Binder substitutions against a bacterial DUF2019 domain-containing protein

The site on this bacterial DUF2019 domain-containing protein mixes greasy and aromatic side chains with amides and charges. A binder has to cover the nonpolar patches without stranding the polar groups between them. The starting design is a 73-residue minibinder. All structures and binding effects here are computed, and none is measured.

Target: MKRVKLRNLSVEQLVQLFADLSVQQDMAMMAMLQGDINKLYWKIEAVEDELKARPGDQRSALLPLYNHKNMQVRLKAAHATLALQPQTARAQLEAIAASGWQPQAGDAGMSLLSLDRGIYKPK

Starting binder: MKKVKLALKFLELLKENQELYILDEASKDKLDELIEKFKKVKDEKEFEEAAEEVMEGFGFQSFKYVYKTIEEE

Modelled complex:
Amino acid sequence: MKRVKLRNLSVEQLVQLFADLSVQQDMAMMAMLQGDINKLYWKIEAVEDELKARPGDQRSALLPLYNHKNMQVRLKAAHATLALQPQTARAQLEAIAASGWQPQAGDAGMSLLSLDRGIYKPK
Amino acid sequence: MKKVKLALKFLELLKENQELYILDEASKDKLDELIEKFKKVKDEKEFEEAAEEVMEGFGFQSFKYVYKTIEEE
Repeated sequence: MKRVKLRNLSVEQLVQLFADLSVQQDMAMMAMLQGDINKLYWKIEAVEDELKARPGDQRSALLPLYNHKNMQVRLKAAHATLALQPQTARAQLEAIAASGWQPQAGDAGMSLLSLDRGIYKPK
Repeated sequence: MKKVKLALKFLELLKENQELYILDEASKDKLDELIEKFKKVKDEKEFEEAAEEVMEGFGFQSFKYVYKTIEEE
């Protein structure tokens, strides 16, 4: 991905970028490219932070991604919306955990346990 | 260090619930090693090294989701 100033992107472009980066992260996870997995984690977080900074907190625009075909996109969208719609995002994490689709089901399950135990406090 | 206690709480929770992932024996051994390493952490530099090993040592992302909470403690 070329260096792009996120503030110049529309909300719709940011949502598409979030999904594209999440698909790339899934591919990196399948290939066991840990450096790429970690770099993509922070790039996706930067997109979330830009949406958060927009008037009205535009992370709600990620909610339709709960129905994306890619499980990593679904997982990242659920995490990104936990602070805004905790009940809805939690239900999505529960569905991913119940799916058995690894590694996303494990990530969802651990996030749920971490929420319950106070280790994870989404902001 | 409170952040060490939180990281240990996460790793022990993962160990107690390792069936959430399909972990092979090498990953289970690595988890045990990292738990013992965190028990010995005495300063911020050692914490950062141990946390990096968790993030580099597993293909799953669950520690990263909680890391911001843990680091801020």

Trial 1. Engineered into the starting design, tyrosine 21 to asparagine, glutamate 56 to aspartate and valine 66 to alanine are predicted to tighten binding. Binder Asn21 only grazes target Gly106 and Met110, giving up the tyrosine's hydrogen bonds to Gly106 and Asp107. Binder Asp56 keeps the hydrogen bond to target Asn38, while Ala66 still meets target Tyr120 but leaves Ile119. These thinner contacts do not explain the gain, and no single substitution can take the credit. All three carry forward as the running best.

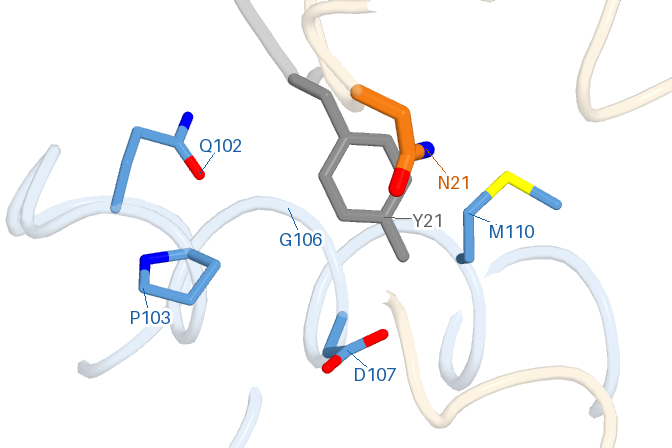
Tyrosine 21 to asparagine near target Gly106, Asp107 and Met110, with the old side chain gray, the new one orange and target residues blue. These views use one predicted model apiece and draw its polar contacts as dashes; the description keeps to bonds found in a majority of the models.

Trial 2. For glutamate 12 to lysine, tyrosine 65 to glutamate and threonine 69 to serine, predicted affinity falls far below the running best. No reliable bound arrangement emerges. Binder Glu12 had no lasting target contact, but Tyr65 lay against target Tyr41, His79 and Tyr120. Binder Thr69 touched target Ile119, Tyr120 and Lys121 and hydrogen-bonded to the Lys121 backbone. Lost packing in the binder's fourth helix is a plausible cause.

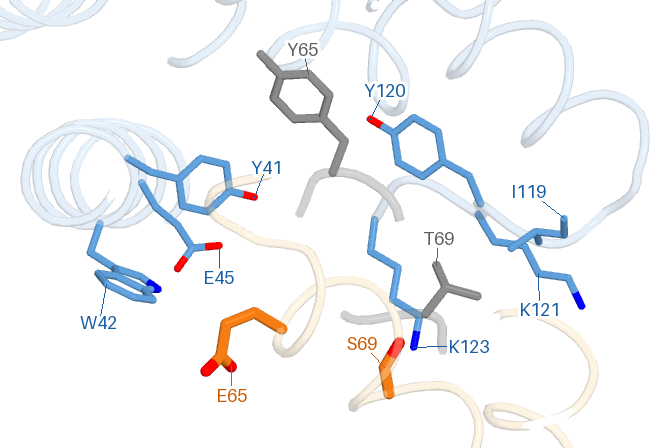
Tyrosine 65 to glutamate and threonine 69 to serine, overlaid on the earlier pose, near target Tyr41, Ile119, Tyr120 and Lys121.

Trial 3. With tyrosine 65 to glutamate alone, predicted binding weakens sharply. The binder again cannot be placed with confidence, so this substitution could account for the previous result by itself. The target's surrounding rings probably favor a broad aromatic partner over a carboxylate that is costly to strip of water.

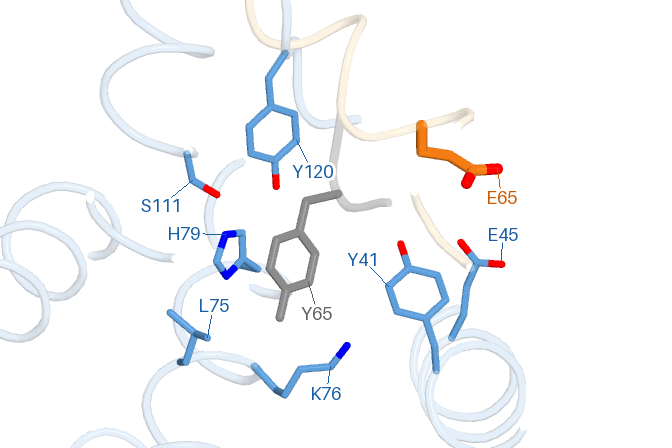
Tyrosine 65 to glutamate, overlaid on the earlier pose, among target Tyr41, His79 and Tyr120.

Trial 4. The variant with leucine 13 to isoleucine, leucine 20 to tyrosine and threonine 69 to methionine is predicted to bind far worse. Its placement is uncertain. Binder Leu13 had rested against target Arg117, and Leu20 against Gly109 and Met110. The larger residues at binder positions 20 and 69 may crowd the target, but their effects cannot be separated.

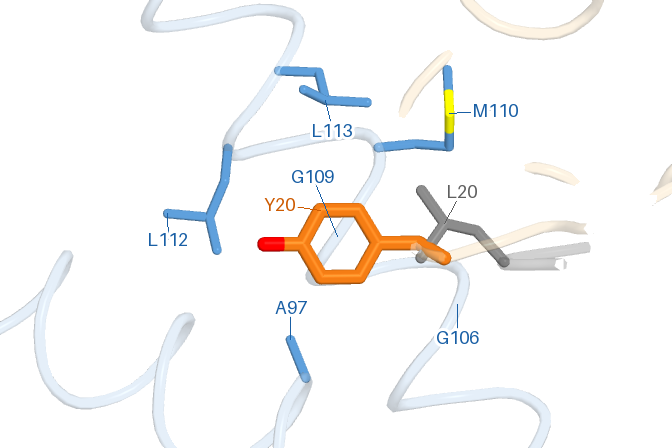
Leucine 20 to tyrosine near target Gly109, Met110 and Leu113.

Trial 5. Owing to phenylalanine 60 to tyrosine, the modelled complex weakens. The binder's loop phenylalanine only brushed target Asp107, whereas tyrosine lies against both Pro103 and Asp107. The added contact does not explain the decline, though the hydroxyl may be poorly accommodated.

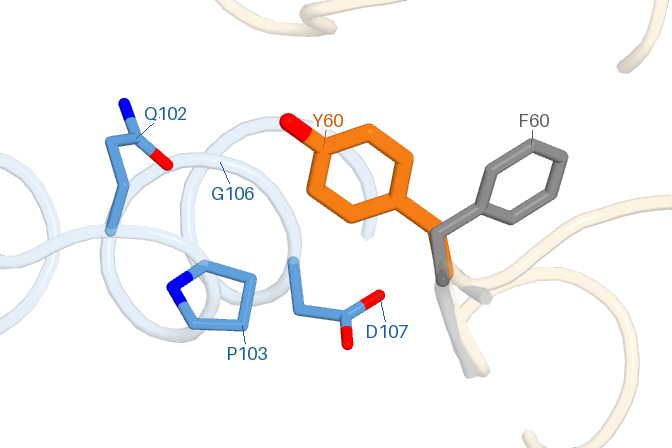
Phenylalanine 60 to tyrosine beside target Pro103 and Asp107.

Trial 6. With phenylalanine 60 to valine in place, predicted binding is weaker than for the running best. Valine makes no lasting target contact. Backbone hydrogen bonds vanish from binder Met55 and Phe58 to target Gln34, and from binder Gln61 to target Asp107, although the binder's Asp56 backbone gains one to target Asn38. Phe60 may therefore help shape the loop that presents these groups.

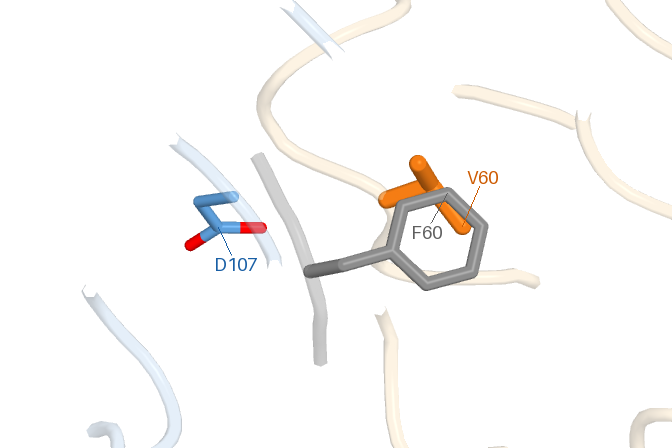
Phenylalanine 60 to valine near target Asp107.

Trial 7. Introduced into the running best, phenylalanine 10 to histidine is predicted to loosen binding. This ring in the binder's first helix spanned target Met110 and Ile119, but histidine reaches only Ile119. A smaller, more polar ring probably suits this greasy patch less well. A new salt bridge from binder Lys68 to target Asp49 does not make up the difference.

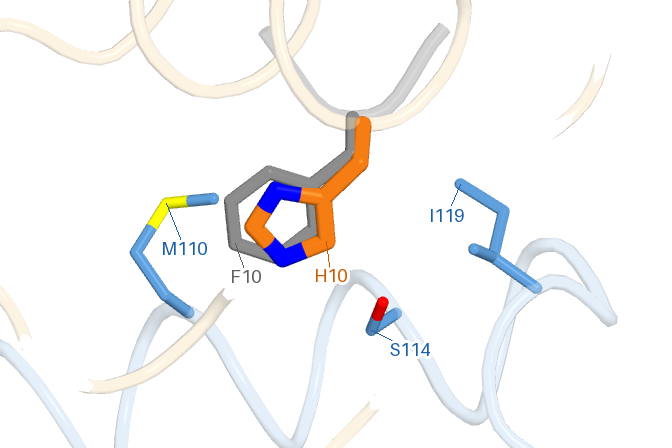
Phenylalanine 10 to histidine near target Met110 and Ile119.

Trial 8. For lysine 9 to glycine, predicted affinity shows no real departure from the running best. The lysine's hydrogen bond to the target Arg117 backbone disappears, along with most of its contact with Ile119. Binder Phe10 also leaves target Ile119, but binder Leu6 moves against it, and Leu13 meets target Leu113. Such repacking may offset the losses. The running best keeps its lysine.

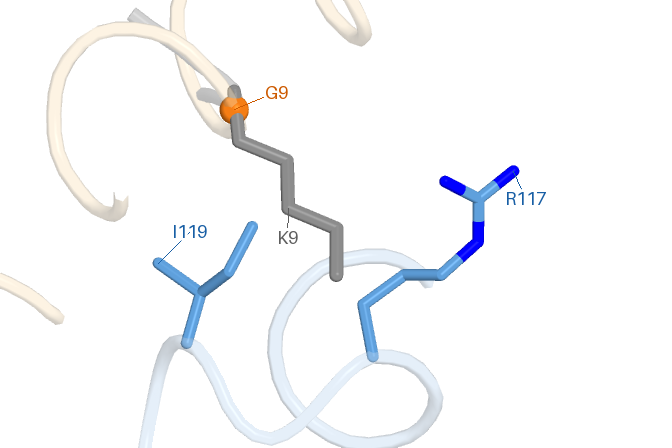
Lysine 9 to glycine beside target Arg117 and Ile119.

Trial 9. With asparagine 21 to glutamine, aspartate 56 to serine and lysine 64 to isoleucine, predicted binding weakens greatly. Binder Gln21 gains hydrogen bonds to target Gly106 and Asp107, but Ser56 and Ile64 both forfeit theirs to target Asn38. Binder Ile64 still touches target Tyr41, without the former backbone hydrogen bond. The binder backbone also loses bonds to target Gln34 and Asp107. Disruption of this polar network likely outweighs the gains, though no substitution is isolated.

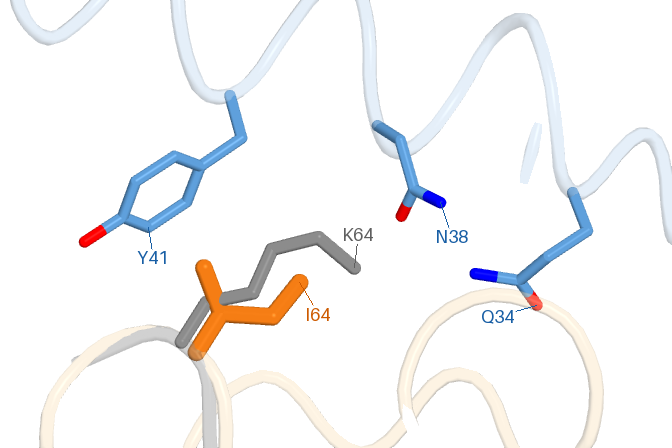
Lysine 64 to isoleucine near target Gln34, Asn38 and Tyr41.

Trial 10. For the phenylalanine 58 to tyrosine variant, the modelled interface binds worse. The new ring in this binder loop meets target Met32, but the backbones of binder residues 55 and 58 release target Gln34. Those of binder Gln61 and Ser62 likewise release target Asp107. The hydroxyl may shift the loop out of register.

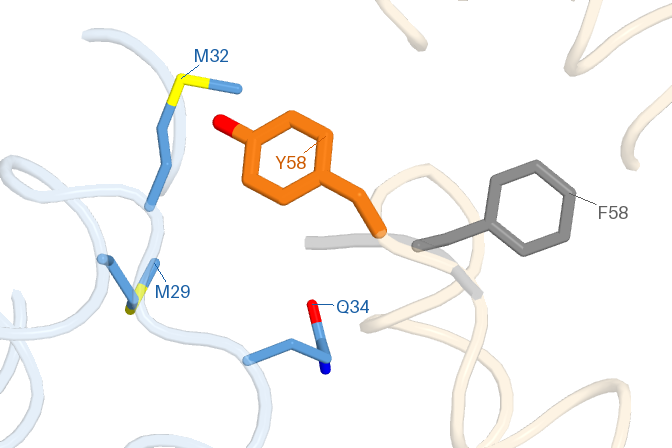
Phenylalanine 58 to tyrosine near target Met32 and Gln34.

Trial 11. Owing to leucine 13 to glycine, the complex is predicted to weaken. Leucine rested against target Arg117, whereas glycine only skims Met110, Leu113 and Arg117. Binder Asn17 also loses touch with target Leu113. Removing the side chain probably leaves a gap and may loosen the binder's first helix.

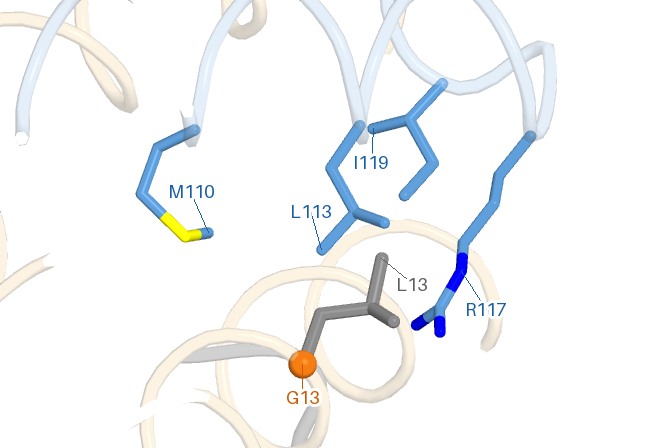
Leucine 13 to glycine facing target Met110, Leu113 and Arg117.

Trial 12. With leucine 14 to arginine in place, predicted binding is about the same as for the running best. Both residues lie against target Met110, presumably because arginine's hydrocarbon stem can stand in for leucine. Binder Asn21 gains contact with target Gln102, while binder Phe58 loses its backbone bond to target Gln34. Leucine is retained.

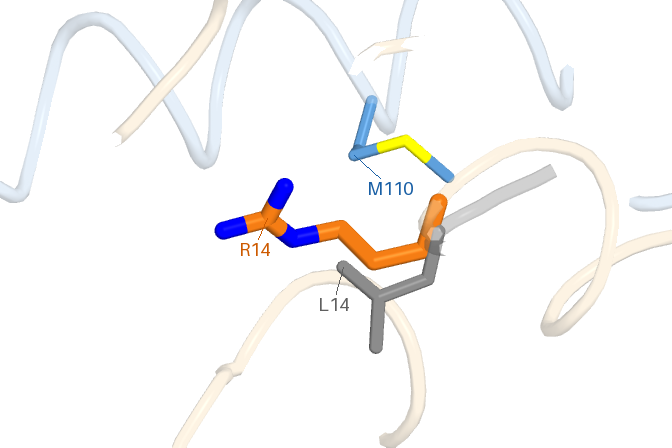
Leucine 14 to arginine beside target Met110.

Trial 13. Placed in the running best, alanine 66 to glutamate is predicted to loosen binding severely. No dependable bound arrangement is found. The binder's alanine sat against target Tyr120, as valine did before it. This spot seems to accept small nonpolar groups but not a longer, charged one.

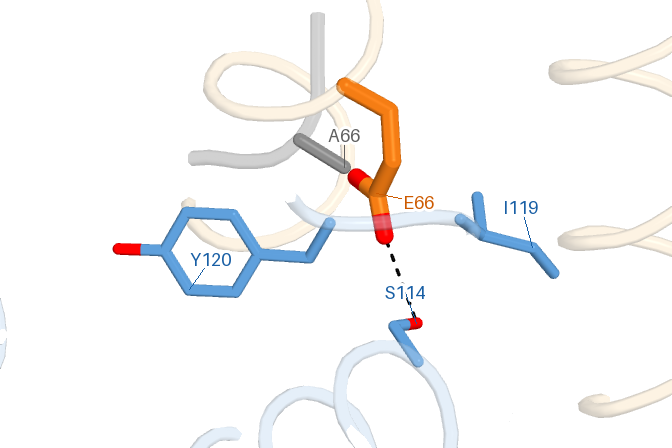
Alanine 66 to glutamate near target Ile119 and Tyr120.

Trial 14. For glutamate 72 to tryptophan, predicted affinity declines steeply from the running best. The salt bridge to target Lys123 is gone, and tryptophan finds no lasting partner. Binder Thr69 and Ile70 also lose contact with target Ile119. Despite new contacts elsewhere, the charge pair appears important for holding this end of the fourth helix against the target.

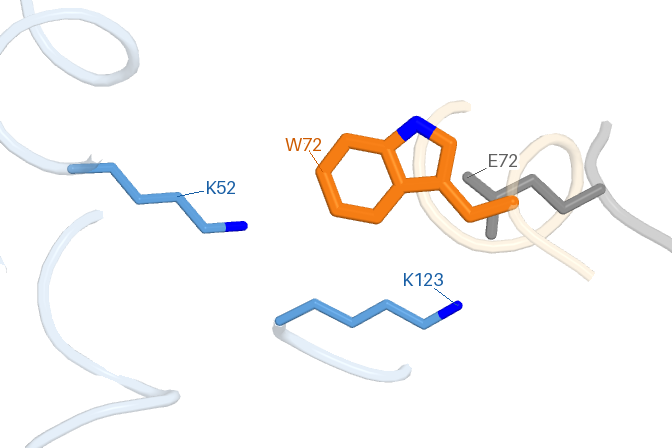
Glutamate 72 to tryptophan near target Lys52 and Lys123.

Trial 15. With phenylalanine 10 to asparagine, glutamate 19 to leucine and phenylalanine 58 to tyrosine, predicted binding weakens drastically. The binder has no well-defined placement. Its Glu19 had only brushed target Gln102. Tyrosine 58 was already unfavorable alone, and asparagine probably covers target Met110 and Ile119 poorly, but their shares of the loss are unknown.

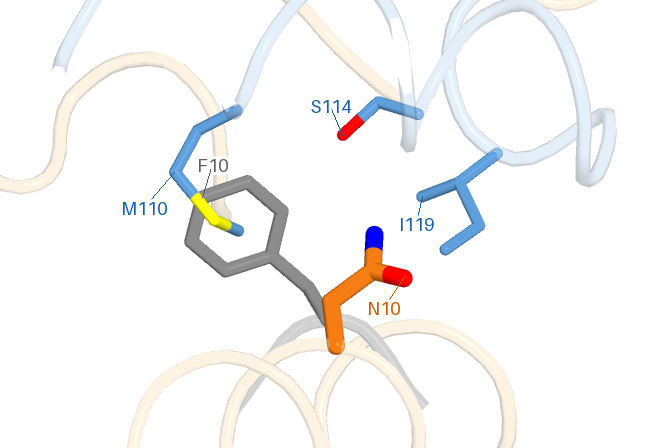
Phenylalanine 10 to asparagine, overlaid on the earlier pose, near target Met110 and Ile119.

Trial 16. The leucine 20 to valine variant is predicted to bind better. Valine keeps this binder loop's contacts with target Gly109 and Met110 and adds Leu113, while neighboring binder Asn21 settles against target Met110. The compact, branched side chain probably lets the loop sit more snugly on the target helix. This variant becomes the running best.

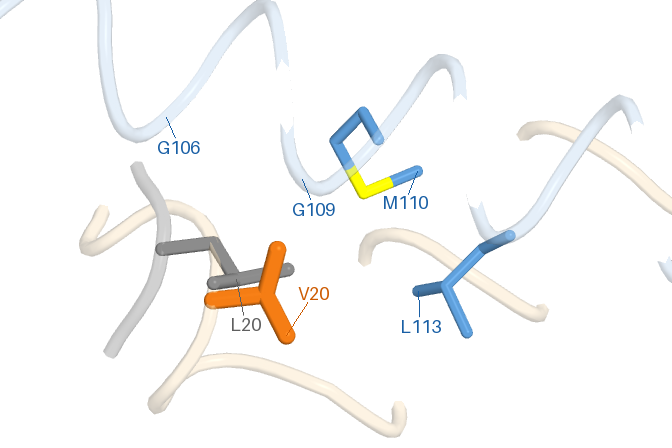
Leucine 20 to valine near target Gly109, Met110 and Leu113.

The best design overall combines Val20, Asn21, Asp56 and Ala66. It has a confidently modelled interface and is predicted to bind better than the starting design.

Final binder: MKKVKLALKFLELLKENQEVNILDEASKDKLDELIEKFKKVKDEKEFEEAAEEVMDGFGFQSFKYAYKTIEEE

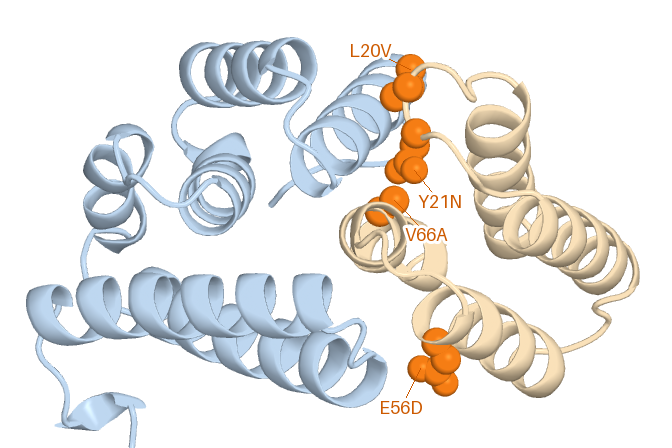
The final complex, with the target pale blue, the binder pale orange and side chains that differ from the start as orange spheres.

Against this target, the predictions favor nonpolar cover for target Met110, Leu113 and Ile119, with phenylalanine at binder position 10 and compact valine at 20. Binder Leu13 adds packing against target Arg117. In the fourth helix, they favor aromatic Tyr65 among target Tyr41, His79 and Tyr120, a small nonpolar residue at 66, and glutamate at 72 to pair with target Lys123.

They also favor keeping binder Phe58 and Phe60, which appear to support backbone hydrogen bonds to target Gln34 and Asp107. Polar partners for target Asn38 at binder positions 56 and 64 look useful, though these were changed only in combination. Binder positions 9 and 14 tolerate the replacements tried. The changes to avoid are glutamate at 65 or 66, tryptophan at 72, glycine at 13, a polar residue at 10, tyrosine at 58, and tyrosine or valine at 60.